User: The target is a HIT domain-containing protein from Agaricomycetes.

Target sequence: MATTHDDQCVFCLIIQGTIPSFKLFETEHSLAFLDINPISEGHTQVIPKCKYTHLDSETFRPGLKLISTGLDHAKTLGDLPDEYLRDIGPVLKKVALSTGIEAYNIVQNNGEIAFQHVGHVHFHVLPKPSEEEGLILTIGQNWPQKNVGKEELAATLAKMKERL

Starting nanobody, numbered sequentially: QVQLVESGGGLVQAGGSLTLSCVASGRTDYVKYMGWFRQAPGKEREFVAAINLSAGLTNYADSVKGRFTISRDDAKNTVYLQMNSLKPEETAVYYCAAVGSYRGGFGSVFDFYWGQGTQVTVSS

Expert: Every structure and effect described here is a computed prediction rather than a measurement.

User: Should the mutant with G104P and F106Y, both in the nanobody's CDR3, be considered a downgrade from the starting design?

Expert: Yes, a predicted downgrade. Pro104 rests against target His117 but, lacking an amide hydrogen, loses glycine's backbone hydrogen bond to it. Tyr106 keeps phenylalanine's mostly nonpolar contacts and adds a hydrogen bond to target Asn109. Binder Arg103 gains a salt bridge to target Asp35, while binder Ser108 loses its bonds to Asp35 and Asn37. Either edit could be responsible.

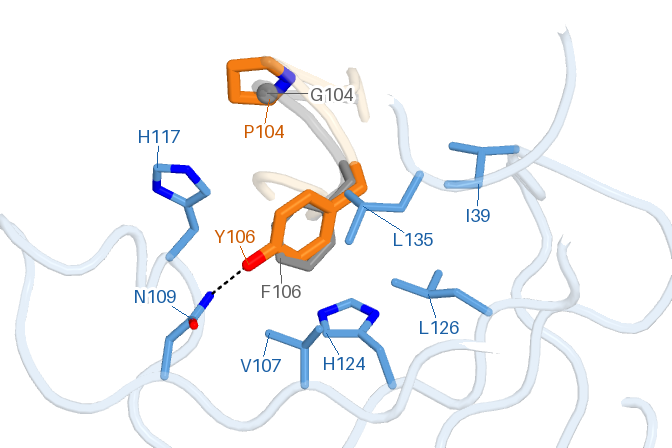
G104P and F106Y near target His117, Asn109 and His124, with old side chains gray, new ones orange and target residues blue. The close-ups each come from a single predicted structure, whose polar contacts are dashed; the text follows the consensus of the predictions, so the two can differ.

User: Is the N52L mutant, in CDR2, worse at binding than the parent?

Expert: No, it's predicted to be better, and becomes the parent. Asn52 only grazes target Pro20 and Phe22, whereas leucine settles against Phe22 and Ile36. This greasy patch probably suits a hydrocarbon better than a polar amide.

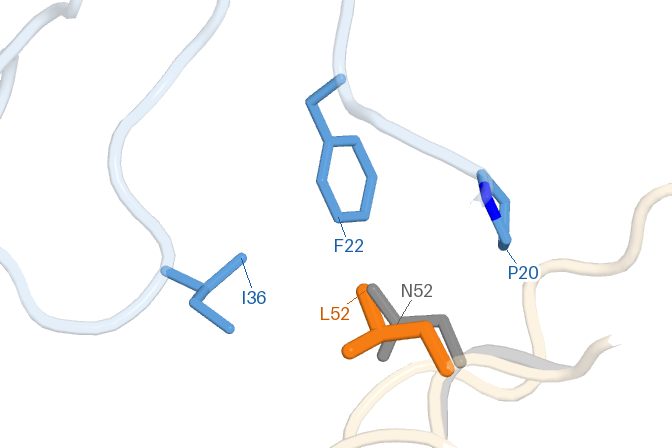
N52L with target Pro20, Phe22 and Ile36.

User: Does G107L, in CDR3, compromise binding?

Expert: Yes, severely, according to the prediction. Gly107 hardly meets target His124, while leucine lies against target Phe115 and His117. Added contact doesn't explain a loss, but the loop may need glycine's small size or backbone freedom.

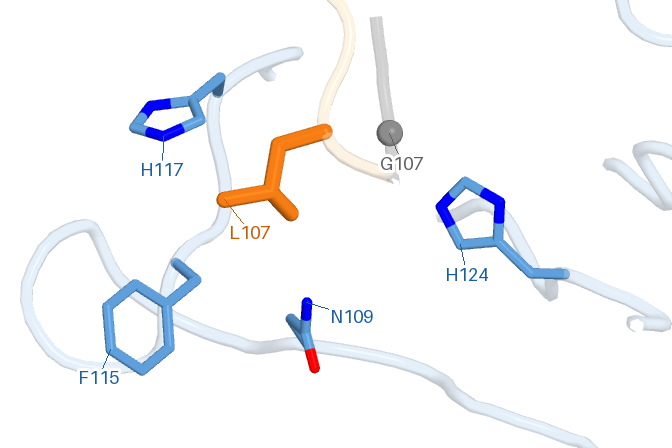
G107L with target Phe115, His117 and His124.

User: Is Y33W in CDR1, with T58Y in CDR2, a downgrade?

Expert: No, essentially a lateral move in the predictions, so the parent stays. Like tyrosine, Trp33 covers target Ile19 and Pro20, but it trades Ile36 for Thr18. Position 58 only brushes Pro20 with either side chain.

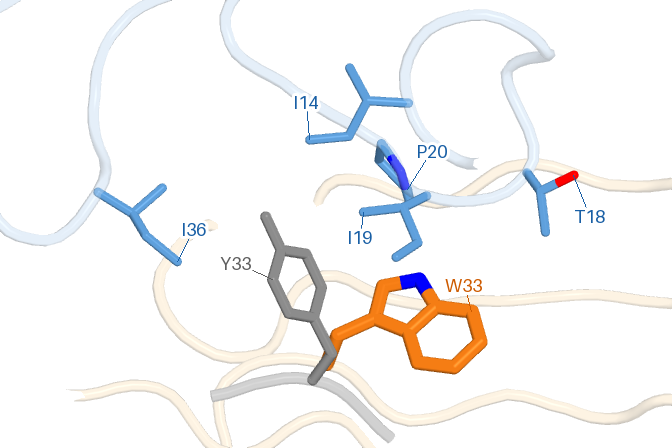
Y33W with target Thr18, Ile19, Pro20 and Ile36.

User: Does the mutant combining Y33M with F112Q, in CDR3, bind worse than the parent?

Expert: Yes, it's expected to be far worse. Of Tyr33's target partners, methionine keeps only Ile19. Phe112 lies against target Gln8 and the helix residues Val10 and Leu13; glutamine keeps Val10 and hydrogen-bonds to the Gln8 backbone, but loses Leu13. Removing two rings from nonpolar surfaces is a plausible cause, though their shares are unknown.

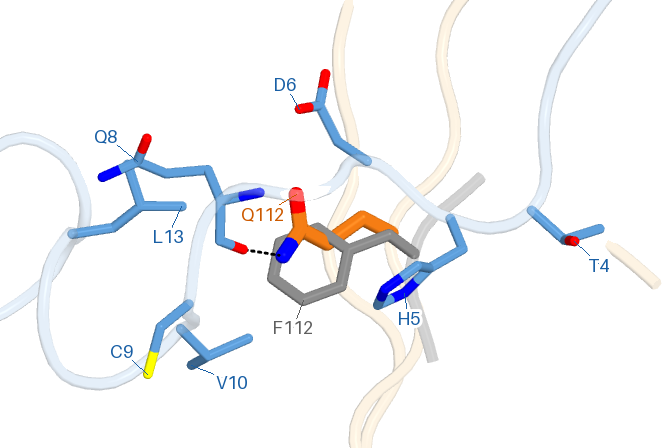
F112Q with target Gln8, Val10 and Leu13.

User: Do Y102R and F106I, both in CDR3, compromise binding?

Expert: No, they're a predicted improvement, and both enter the parent. Tyr102 has no consistent target contact, and arginine merely skims target Asn37. Ile106 gives up target Leu135 but retains Ile39 and the strand residues Val107, His124 and Leu126, so this site appears not to need a ring. The contacts don't reveal which edit helps, or why.

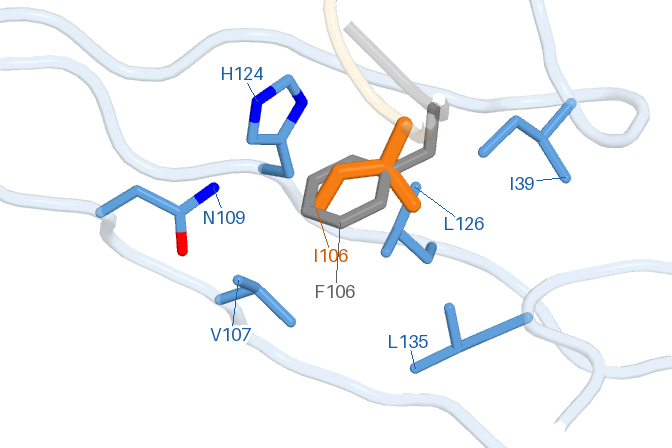
F106I with target Ile39, Val107, His124, Leu126 and Leu135.

User: Should Y33R count as a downgrade?

Expert: Yes, a large one in the model. Arginine keeps target Ile19 and hydrogen-bonds to the Pro20 backbone, but loses tyrosine's packing against Pro20 and Ile36. A flexible, charged chain is probably a poor substitute for a broad ring on this nonpolar surface.

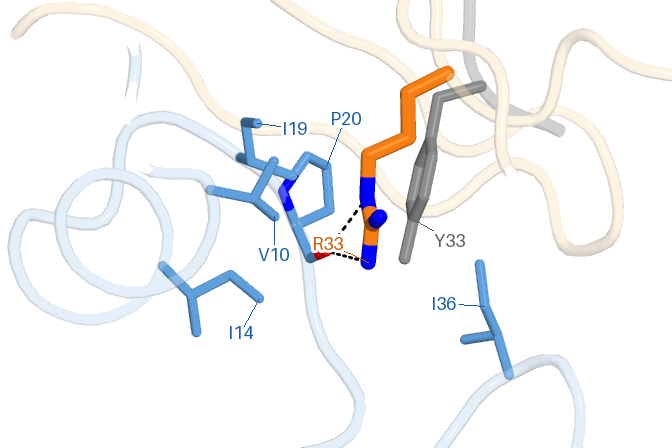
Y33R with target Ile19, Pro20 and Ile36.

User: Is L52F, together with S101N in CDR3, a worse binder than the parent?

Expert: Yes, far worse, as predicted. Phe52 meets target Phe22 and Ile36 just as leucine does. Asn101 preserves serine's hydrogen bond to target Asn37 and also touches Ile36. However, binder Arg103 loses its hold on target Pro38 and Ile39, so extra bulk at either position may be displacing CDR3.

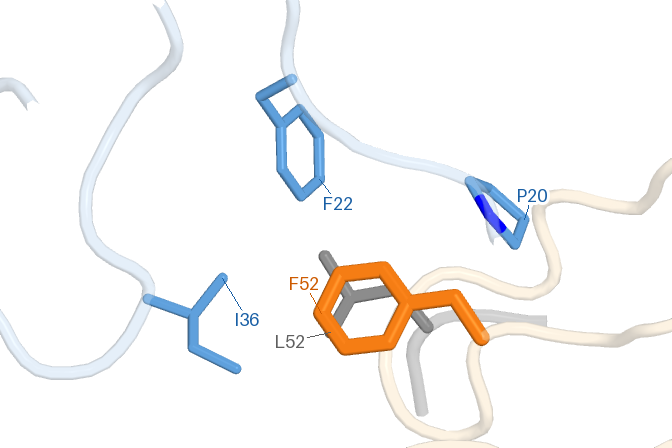
L52F with target Pro20, Phe22 and Ile36.

User: Does Y33M paired with N59F, in CDR2, compromise binding?

Expert: Yes, the predicted loss is large, and the model can't place this mutant reliably, so its contacts are unknown. In the parent, Asn59 hydrogen-bonds to the backbone of target Gly17 and Ile19, which a phenylalanine side chain cannot do. Losing Tyr33's ring may also contribute.

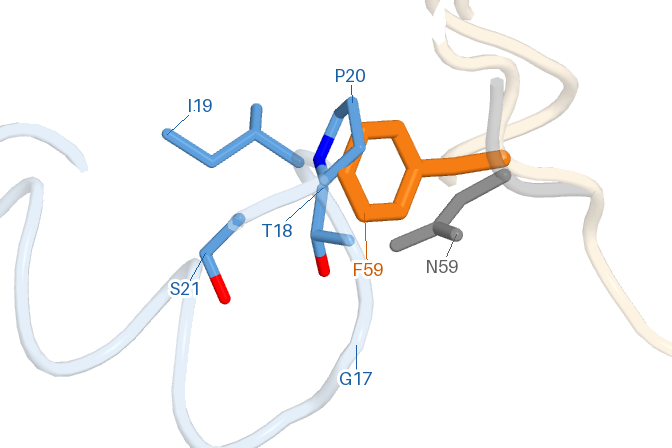
N59F laid onto the parent's pose, with target Gly17, Ile19 and Pro20.

User: Is the mutant with I51Q and L57F, both in CDR2, a step down?

Expert: Yes, a computed downgrade. Position 51 is marginal to target Pro20 before and after. Phe57 adds target Phe22 to leucine's contacts with Pro20 and Ser21, but binder Leu52 loses target Ile36. The ring may crowd its neighbor, or glutamine may unsettle the nanobody itself.

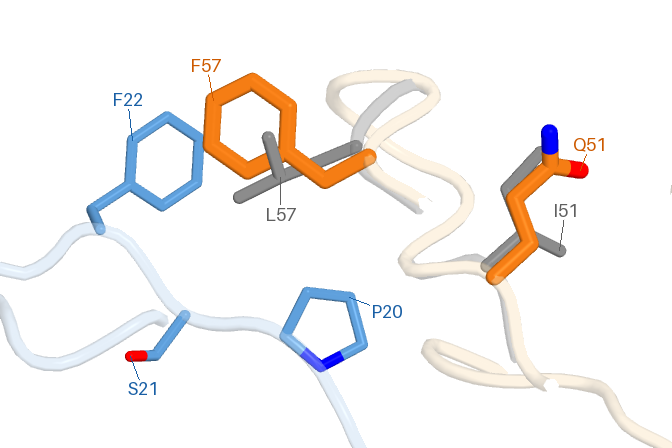
L57F and I51Q with target Pro20, Ser21 and Phe22.

User: Is the L52D mutant worse at binding?

Expert: Yes, it's predicted to be much worse. Leucine's snug contact with target Phe22 and Ile36 gives way to glancing touches on Pro20 and Phe22, and binder Tyr33 loses its packing on Pro20. A carboxylate likely pays for shedding water here without finding a charged partner.

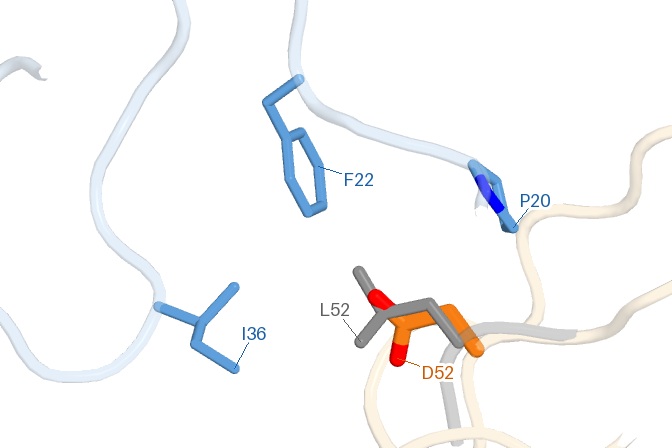
L52D with target Pro20, Phe22 and Ile36.

User: Do S101T and F112M compromise binding?

Expert: Yes, heavily, in the prediction. Thr101 still hydrogen-bonds to target Asn37. Met112 keeps target Leu13 and forms a backbone hydrogen bond with Asp6, but loses Gln8 and Val10. Binder Arg103 also lets go of target Pro38 and Ile39, suggesting a wider CDR3 shift that either edit might cause.

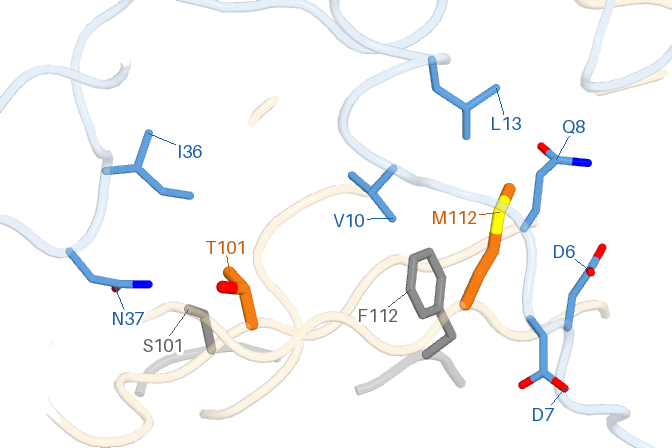
F112M and S101T with target Asp6, Val10, Leu13 and Asn37.

User: Is F112L alone a downgrade?

Expert: Yes, a predicted downgrade. Leucine leaves target Gln8, Val10 and Leu13 for Asp6, with which it makes a backbone hydrogen bond. Binder Val99 picks up Val10, yet that doesn't compensate. Being hydrophobic seems insufficient here; phenylalanine's flat ring probably fits the helix better.

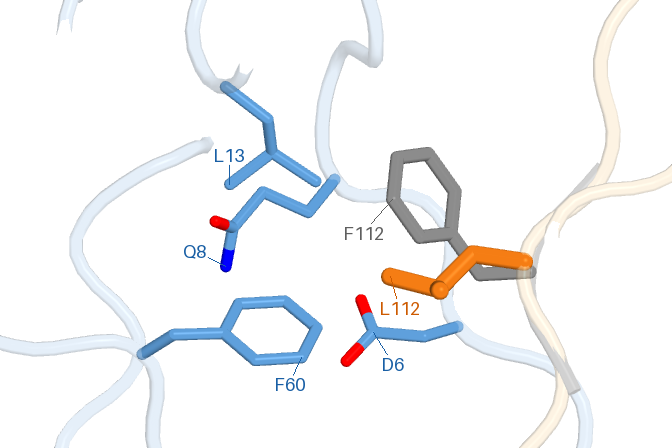
F112L, with the old binder laid onto the new pose, and target Asp6, Gln8 and Leu13.

User: Does T58Y by itself bind worse than the parent?

Expert: No, they're predicted to be comparable, and the edit isn't kept. Both side chains have only fleeting contact with target Pro20, so the ring presumably has little to act on.

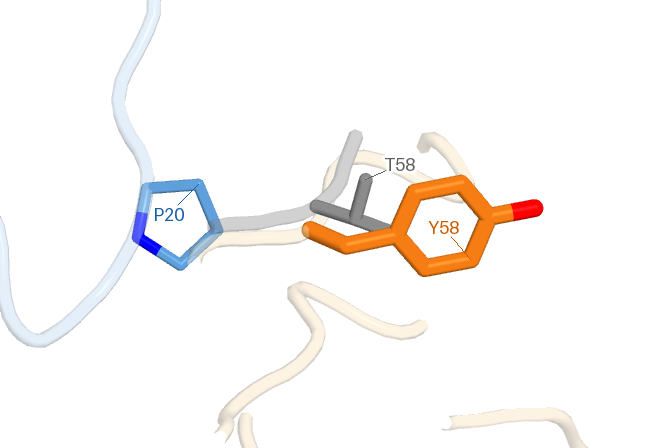
T58Y with target Pro20.

User: Does Y33H with A50V, in CDR2, compromise binding?

Expert: Yes, greatly, the model suggests. His33 keeps target Ile19 and Pro20 but loses Ile36, while position 50 moves from Ile19 to Pro20. Binder Leu52 loses Ile36 too. Histidine may be too small and polar, or valine too bulky; this mutant can't distinguish the two.

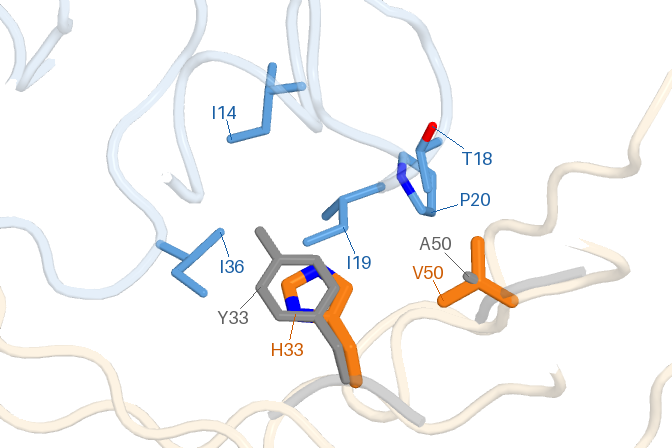
Y33H and A50V with target Ile19, Pro20 and Ile36.

User: Should Y33W with V99I, in CDR3, be considered a downgrade?

Expert: No, a predicted upgrade, and both edits are kept. Trp33 retains tyrosine's contacts with target Ile19, Pro20 and Ile36, adds Val10, and hydrogen-bonds to the Pro20 backbone. Val99 only grazes Val10, whereas isoleucine presses against Val10 and Ile19. The two larger side chains may fill this nonpolar region together. Y33W brought no gain alongside T58Y in an earlier parent, but neither edit is isolated here.

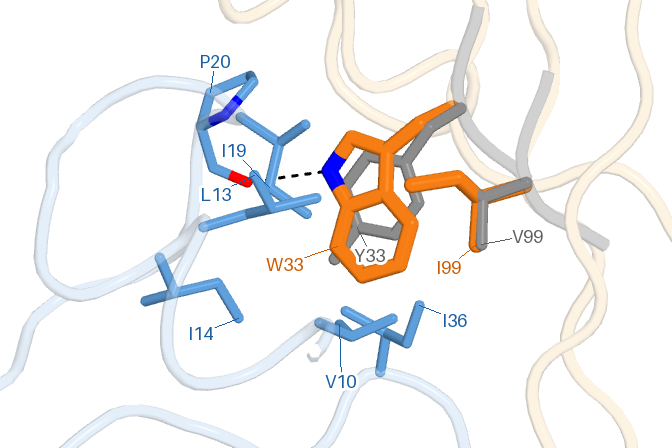
Y33W and V99I with target Val10, Ile19, Pro20 and Ile36.

User: Which design is best overall?

Expert: This latest one, carrying Y33W, N52L, V99I, Y102R and F106I. It is predicted to bind far better than the starting nanobody, with a confidently modelled interface.

Final sequence: QVQLVESGGGLVQAGGSLTLSCVASGRTDYVKWMGWFRQAPGKEREFVAAILLSAGLTNYADSVKGRFTISRDDAKNTVYLQMNSLKPEETAVYYCAAIGSRRGGIGSVFDFYWGQGTQVTVSS

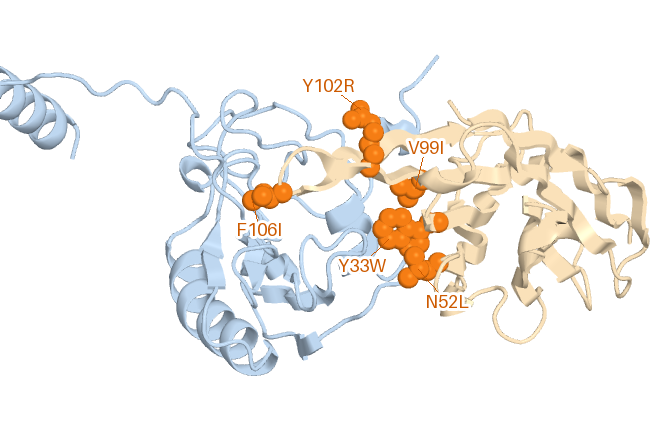
The final complex, target pale blue and binder pale orange, with side chains that differ from the start as orange spheres.

User: What does this target want from a binder?

Expert: The predictions favor well-fitted nonpolar side chains on three patches. Across target Ile19, Pro20, Phe22 and Ile36, they favor a large aromatic at binder position 33 and leucine at 52, flanked by Ala50 and Leu57. On the target helix bearing Val10 and Leu13, they favor binder Phe112, alongside Phe110 and Ile99, the last ideally paired with Trp33. Against target Val107, His124 and Leu126, isoleucine at binder position 106 suffices.

The favored designs also keep hydrogen bonds from binder Asn59 to the target backbone at Gly17 and Ile19, from binder Ser101, Arg103 and Ser108 to target Asn37, and from the binder's Gly104 backbone to target His117. The evidence for these is less direct, since none is tested alone.

The predictions argue against arginine at binder position 33, aspartate at 52, leucine in place of Gly107 and giving up the ring at 112. Enlarging 50, 52, 57 or 101 looks risky, though that rests on paired edits, and a ring at 58 offers no apparent gain.